Biochemist: The target is a DUF4442 domain-containing protein from Bacteroidota.

Target sequence: MSFYQELANLLEKSPNKHKYLKLFFNISPMYRRSCGRLIEISKDMHYIKGKIIFSYKNMNYMGTMFGGSMLSATDPIYMVQLTQILGKKYVVWDKSVKAKFKRPIKKTVWVEYIFTENEIKNIKKIIEEEDEITITKQLKIKDIEGNVYAELEKELYVSTLAFYKEKLRLRESNK

Starting minibinder: SLEELLESIEEAKESNPELAEMMLEVMEDLGGGDLSESQADVLLMLFEIGQSQADEFVEEFKEFKEEEEEEQ

The predicted pose of the binder on its target:
């Protein structure tokens, strides 16, 4: 079990889990290097808001925000969010990312991560029927006025823990 | 381990009392005196990260405490 999974287990019984997740993400060296900062995590985990700060730390040769900063600041959020919503009986993995950098960025920008109750119900239903699913999330990186600067498409793998363990066992036995 | 976690907090008391007080508060809130060895190891790693960035850790926790008070 990874360090972050152990941390999530430690936080599970706390009424302040969402606040501790925000705290620990924002101090983690990995996330600080992305120039990302989480500003809001709802108690039910269905809503997360973050920002990506523009400075010399993520400025590219052209004087605009380095695309890698946008990728790294957004990469872990959906996976952690969905893991927390679904709980221990499920596994979630990042599968792929596609990015469109539409406009150069020279200022702080924002991003929102949302899972609806209907999305969660649908994910659980498909996993009940098919054991696993790949989902696609669309996210937009915007300024305070709502202008879109970049669009990302994130694929996530989801299955039951039981199914995933059997899948790994079969893979190891075929080596 | 729990022993190593407690030693880390005691060492912090000498160099950064505000950080050490914060570490104790987090440990009490999350563990309540019932930490497993694996949970203690997680907290120890978090506190080692926080010590390397003590000013930021303290500032984030002050914001945490302000948000908690507003909700009560």
């Amino acid at each position: 079990m990874s360090f972050y999974q152990e941390l999530a287990n430690l936080l599970e019984k706390s009424p302040n889990k969402h606040k501790y997740l925000k705290l620990f993400f924002n101090i983690s060296p990995m996330y600080r290097r992305s120039c990302g900062r989480l500003i809001e995590i709802s108690k039910d985990m269905h809503y997360i808001k973050g920002k990506i700060i523009f400075s010399y730390k993520n400025m590219n040769y052209m004087g605009t925000m380095f695309g890698g900063s946008m990728l790294s600041a957004t990469d872990p959020i959906y996976m952690v969010q969905l893991t927390q919503i679904l709980g221990k009986k499920y596994v979630v993995w990042d599968k792929s990312v596609k990015a469109k950098f539409k406009r150069p960025i020279k200022k702080t920008v924002w991003v929102e991560y949302i899972f609806t109750e209907n999305e969660i119900k649908n994910i659980k239903k498909i996993i009940e029927e098919e054991d696993e699913i790949t989902i696609t999330k669309q996210l937009k990186i915007k300024d305070i006025e709502g202008n879109v600067y970049a669009e990302l498409e994130k694929e996530l793998y989801v299955s039951t823990l039981a199914f995933y363990k059997e899948k790994l066992r079969l893979r190891e036995s075929n080596k | 381990s729990l022993e190593e976690l407690l030693e880390s907090i005691e060492e912090a008391k000498e160099s950064n009392p505000e950080l050490a007080e914060m570490m104790l508060e987090v440990m009490e809130d999350l563990g309540g005196g019932d930490l497993s060895e694996s949970q203690a190891d997680v907290l120890l790693m978090l506190f080692e990260i926080g010590q390397s960035q003590a000013d930021e850790f303290v500032e984030e926790f002050k914001e945490f405490k302000e948000e908690e008070e507003e909700e009560q």

Structural biologist: All the structures and outcomes here are computed predictions, untested by experiment.

Biochemist: Does the binder variant p.Val42Met + p.Glu56Trp retain less affinity than the starting design?

Structural biologist: Yes, it is predicted to retain less. In the starting binder, Val42 sits against target Phe3, Glu6 and Leu7, and Glu56 forms a salt bridge with target Arg32. The variant has no reliable placement on the target. Extra bulk or the lost charge could be responsible, but the two replacements cannot be separated.

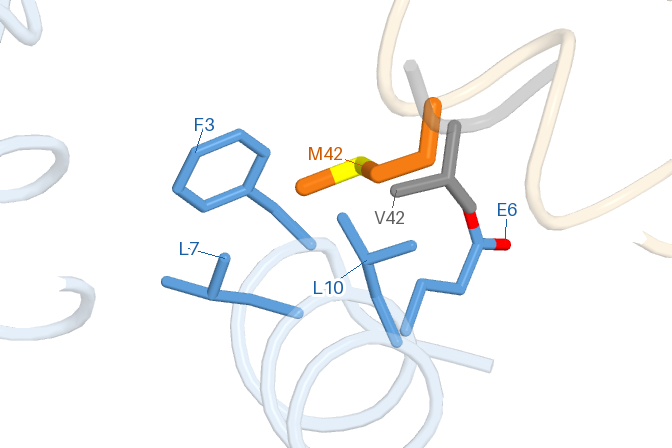
Position 42 with p.Val42Met near target Phe3, Glu6, Leu7 and Leu10, showing the old side chain in gray, the new in orange and target residues in blue. Dashes in these pictures mark polar contacts in a single prediction; a bond that most other predictions lack is treated as absent in the text.

Biochemist: Is the interaction likely to be reinforced by p.Met45Tyr?

Structural biologist: Yes, likely reinforced. Both side chains, in the binder's third helix, touch target Phe3. A rigid aromatic ring may suit that phenylalanine better than flexible methionine does. This becomes the best design so far.

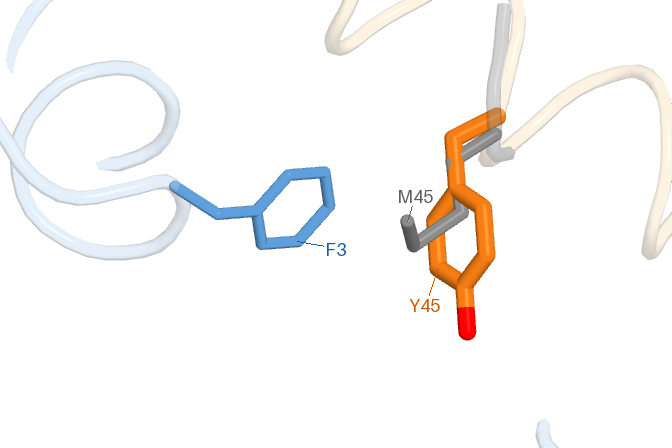
The p.Met45Tyr replacement beside target Phe3.

Biochemist: What would you expect p.Asp29Lys + p.Leu30Met to do to binding strength?

Structural biologist: Probably weaken it greatly. In the binder's second helix, Asp29 hydrogen-bonds to target Tyr20, while Leu30 nestles among target Leu10, Leu11 and Tyr20. The variant cannot be docked with confidence. Lysine cannot accept that hydrogen bond, and methionine reshapes a hydrophobic contact, so either may contribute.

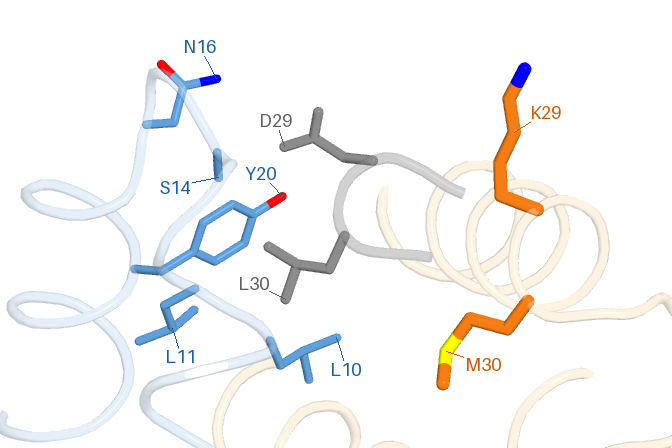
The p.Asp29Lys + p.Leu30Met variant laid onto the earlier pose, near target Leu10, Leu11 and Tyr20.

Biochemist: What is the expected effect of p.Ser38His + p.Gln39Trp?

Structural biologist: It is expected to diminish binding sharply. Binder Ser38 hydrogen-bonds to target Glu6, and binder Gln39 lies against target Leu10. With two rings there, no dependable pose emerges, perhaps because they crowd the target's helix.

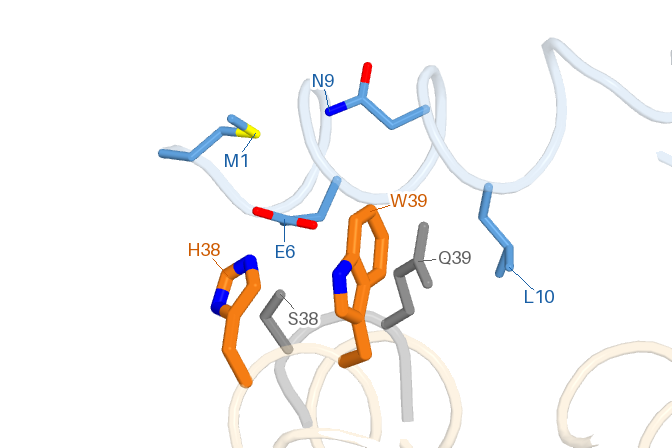
The p.Ser38His + p.Gln39Trp variant laid onto the earlier pose, near target Glu6, Asn9 and Leu10.

Biochemist: How does p.Gln39Leu affect recognition of the target?

Structural biologist: Predicted recognition suffers badly. Leucine might seem a natural partner for target Leu10, yet the binding mode again becomes uncertain. Since leucine is about glutamine's size, I infer that the polar amide or unbranched shape matters here.

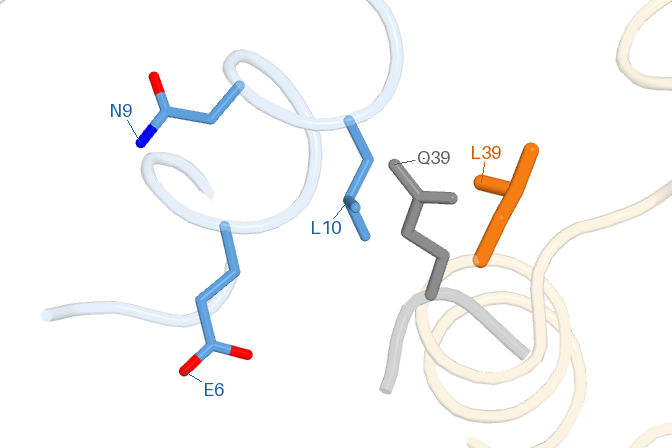
The p.Gln39Leu replacement near target Glu6, Asn9 and Leu10.

Biochemist: Is binding worse or better with p.Leu46Tyr + p.Glu56Val?

Structural biologist: Much better, in the prediction. Binder Leu46 touches target Phe24, whereas tyrosine reaches both Phe24 and Phe3. Binder Val56 gives up the salt bridge but lies against target Arg32 and Ile27. Binder Val42 also gains target Leu10, although contacts with target Leu23 and a hydrogen bond from binder Gln53 disappear.

Better aromatic and hydrophobic packing plausibly outweighs those losses, though neither replacement can take the credit alone. Evidently position 56 can do without its charge. This is now the best design so far.

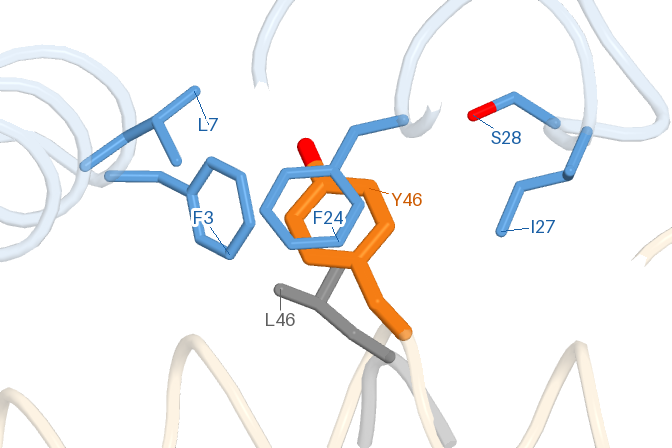
The p.Leu46Tyr replacement among target Phe3, Leu7, Phe24, Ile27 and Ser28.

Biochemist: Does p.Tyr45His + p.Gln51Arg retain less affinity than that design?

Structural biologist: No, it is predicted to hold more. Histidine keeps a ring against target Phe3, while neither glutamine nor arginine at binder position 51 touches the target consistently. The contacts do not explain the gain or show which replacement supplies it. Both are carried forward in the best design so far.

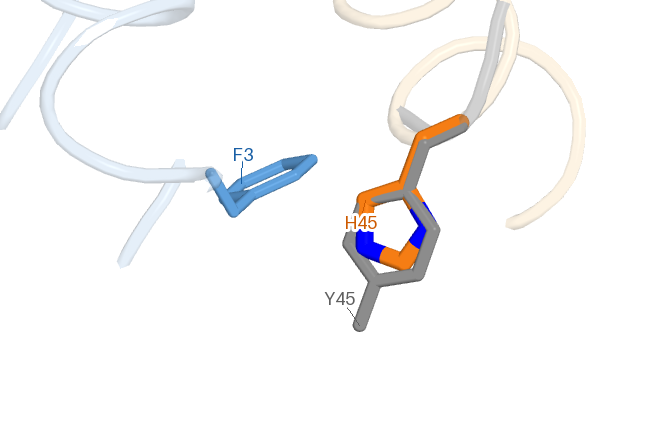
The p.Tyr45His replacement beside target Phe3.

Biochemist: Is the interaction likely to be reinforced by p.Glu7Ala + p.Glu68Val?

Structural biologist: No, likely left about as it is. Binder position 7 is away from the interface. Binder Glu68 only grazes target Asn16 and Lys19; valine rests on Lys19, but binder Glu60 loses target Asn26. These peripheral changes may cancel out, and neither replacement is kept.

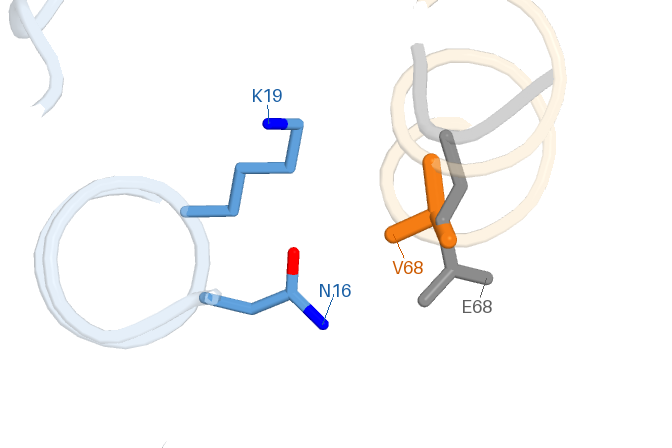
The p.Glu68Val replacement near target Asn16 and Lys19.

Biochemist: What would p.Glu63Asp + p.Phe64Trp do to binding strength?

Structural biologist: Probably weaken it. In the binder's fourth helix, Glu63 forms a salt bridge with target Arg37, which the shorter aspartate hardly reaches. Tryptophan meets the same target residues as phenylalanine: Asn16, Lys19 and Tyr20. The lost bridge is a plausible cause, though the larger ring may also cost something. A hydrogen bond from binder Gln39 to the backbone of target Asn9, present in the best design so far, goes too.

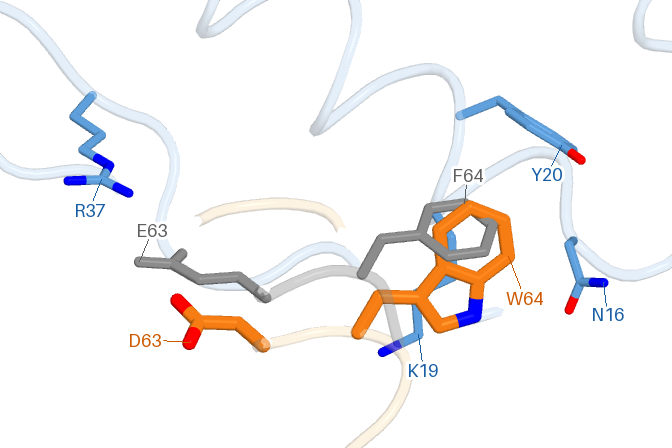
The p.Glu63Asp + p.Phe64Trp replacements near target Asn16, Lys19, Tyr20 and Arg37.

Biochemist: What is the expected effect of p.Val26Ile + p.Gly33Pro?

Structural biologist: It is expected to diminish binding substantially. Either side chain at binder position 26 touches target Tyr20, and position 33, in a binder loop, makes no lasting contact. Binder Gln39 loses its hydrogen bond, and binder Val56 leaves target Ile27. Proline could strain the loop, or isoleucine could alter the fit.

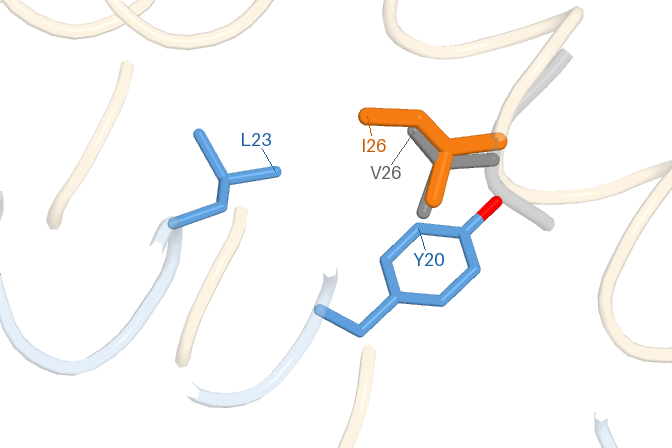
The p.Val26Ile replacement near target Tyr20 and Leu23.

Biochemist: How does p.Glu66Ala affect recognition?

Structural biologist: Modelled recognition suffers greatly. Neither side chain at this fourth-helix position engages the target. Yet binder Leu30 loses target Leu10, binder Val42 loses target Phe3, and the Gln39 hydrogen bond breaks, while binder Tyr46 and Gln53 gain contacts. The effect seems indirect, and its cause is unclear.

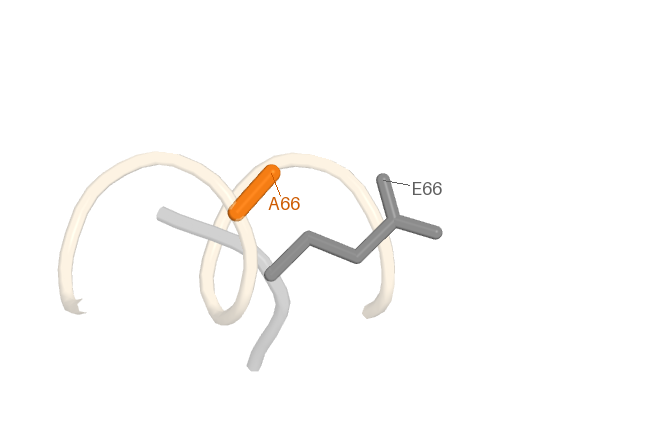
The p.Glu66Ala replacement, with no target residue close enough to draw.

Biochemist: Is binding worse or better with p.Glu3Ala + p.Asp34Asn?

Structural biologist: Far worse, by prediction. These positions, in the binder's first helix and a loop, have no steady target contact before or after. Binder Val42 nevertheless loses target Phe3 and Leu10. Removing negative charge might lessen attraction to this lysine-rich target, but that is conjecture.

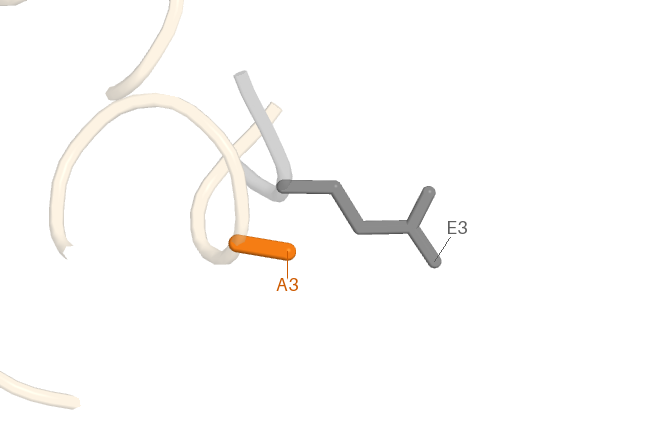
The p.Glu3Ala replacement, with no target residue close enough to draw.

Biochemist: Does p.Val26Ile + p.Glu71Asp retain less affinity than the best design so far?

Structural biologist: Yes, much less is predicted. Binder Asp71 preserves the salt bridge to target Lys19, and binder Ile26 still meets target Tyr20, but binder Leu30, Gln39 and Val42 each lose a contact. Isoleucine's reappearance in a weaker variant makes it a suspect.

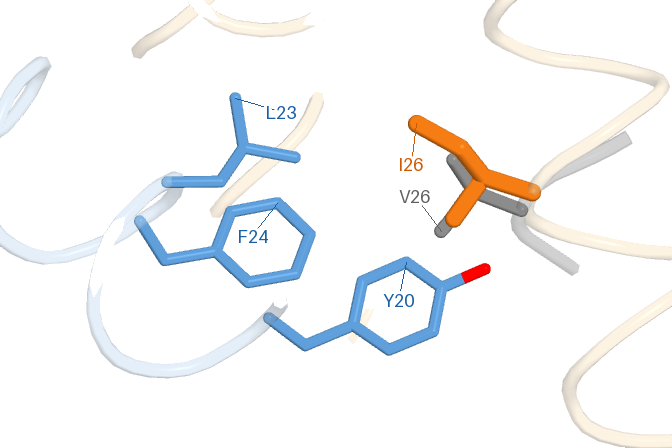
The p.Val26Ile replacement near target Tyr20, Leu23 and Phe24.

Biochemist: Is the interaction likely to be reinforced by p.Phe64Gln + p.Glu67Asp?

Structural biologist: No, likely severely undermined. Binder Asp67 maintains the salt bridge to target Lys22. Glutamine at binder position 64, however, touches only target Lys19, giving up Asn16 and Tyr20. Losing the ring's broad packing surface is the likelier explanation, although it is not isolated.

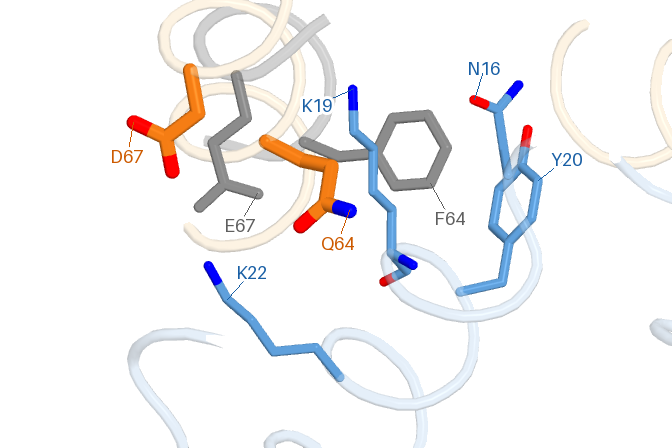
The p.Phe64Gln + p.Glu67Asp replacements near target Asn16, Lys19, Tyr20 and Lys22.

Biochemist: What would p.Val26Ile do to binding strength on its own?

Structural biologist: Probably weaken it greatly, so it could account for both earlier losses involving it. Contact with target Tyr20 persists, while binder Leu30, Gln39 and Val42 again lose contacts. The extra carbon may disturb a snug fit, but similar shifts accompany unrelated replacements, so that mechanism is uncertain.

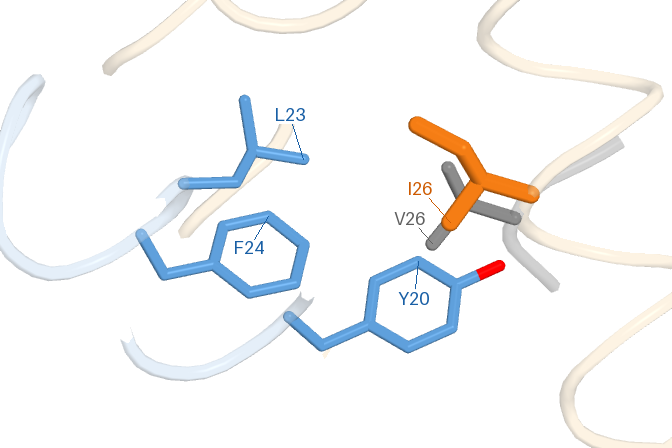
The single p.Val26Ile replacement near target Tyr20, Leu23 and Phe24.

Biochemist: What is the expected effect of p.Asp34Asn + p.Gln53Asp?

Structural biologist: It is expected to have essentially no effect. Binder position 34 stays clear of the target. Binder Gln53, in a loop, only brushes target Ile27, Pro29 and Arg32, so aspartate's lack of contact probably costs little. This also points toward p.Glu3Ala in the earlier pair with p.Asp34Asn. Neither replacement is kept.

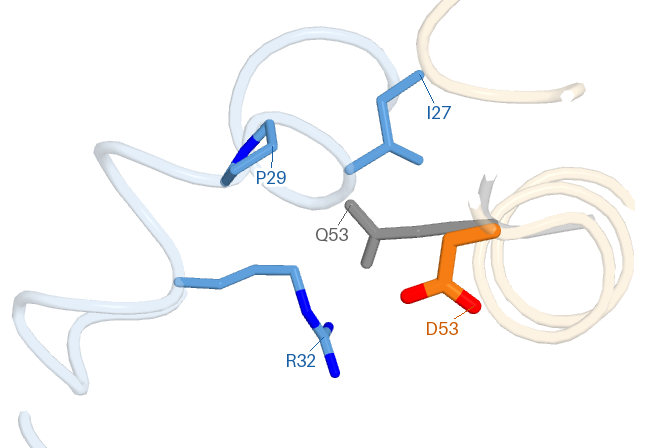
The p.Gln53Asp replacement near target Ile27, Pro29 and Arg32.

Biochemist: Which design is best overall?

Structural biologist: The one carrying p.Met45His + p.Leu46Tyr + p.Gln51Arg + p.Glu56Val. It is predicted to bind far better than the starting design, with a confidently modelled interface.

Final sequence: SLEELLESIEEAKESNPELAEMMLEVMEDLGGGDLSESQADVLLHYFEIGRSQADVFVEEFKEFKEEEEEEQ

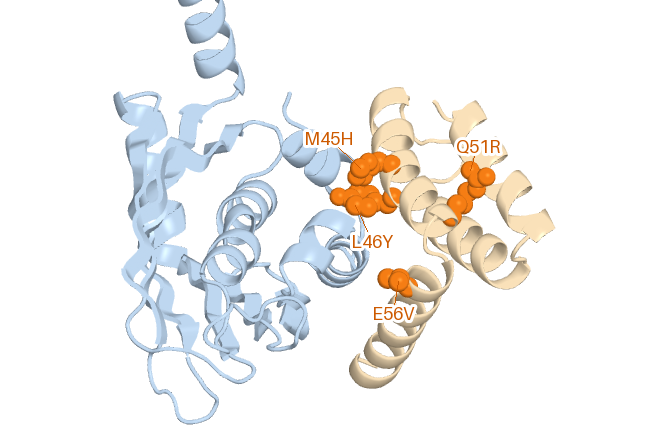
The final complex, with the target pale blue, the binder pale orange and side chains that differ from the start as orange spheres.

Biochemist: What does this target want from a binder?

Structural biologist: The predictions favor a closely fitted, largely hydrophobic centre. That means rings at binder positions 45 and 46 against target Phe3 and Phe24, with binder Val42 and Leu43 on the target helix bearing Leu10. Binder Val26, Asp29, Leu30 and Phe64 surround target Tyr20, while binder Ile49, Val56 and Phe57 cover target Ile27.

Around that centre, they favor binder Gln39 for its hydrogen bond to the target backbone, and acidic side chains at binder positions 60, 63, 67 and 71 facing target Arg37, Lys22 and Lys19. Aspartate still reaches from 67 and 71, but 63 seems to need glutamate's length.

They argue against isoleucine at 26, leucine at 39 and alanine at 66, each harmful alone in the models. More tentatively, since these changes come in pairs, they discourage extra bulk at 38 and 42, tryptophan at 56, a positive charge at 29, replacing Phe64 and removing the binder's Glu3.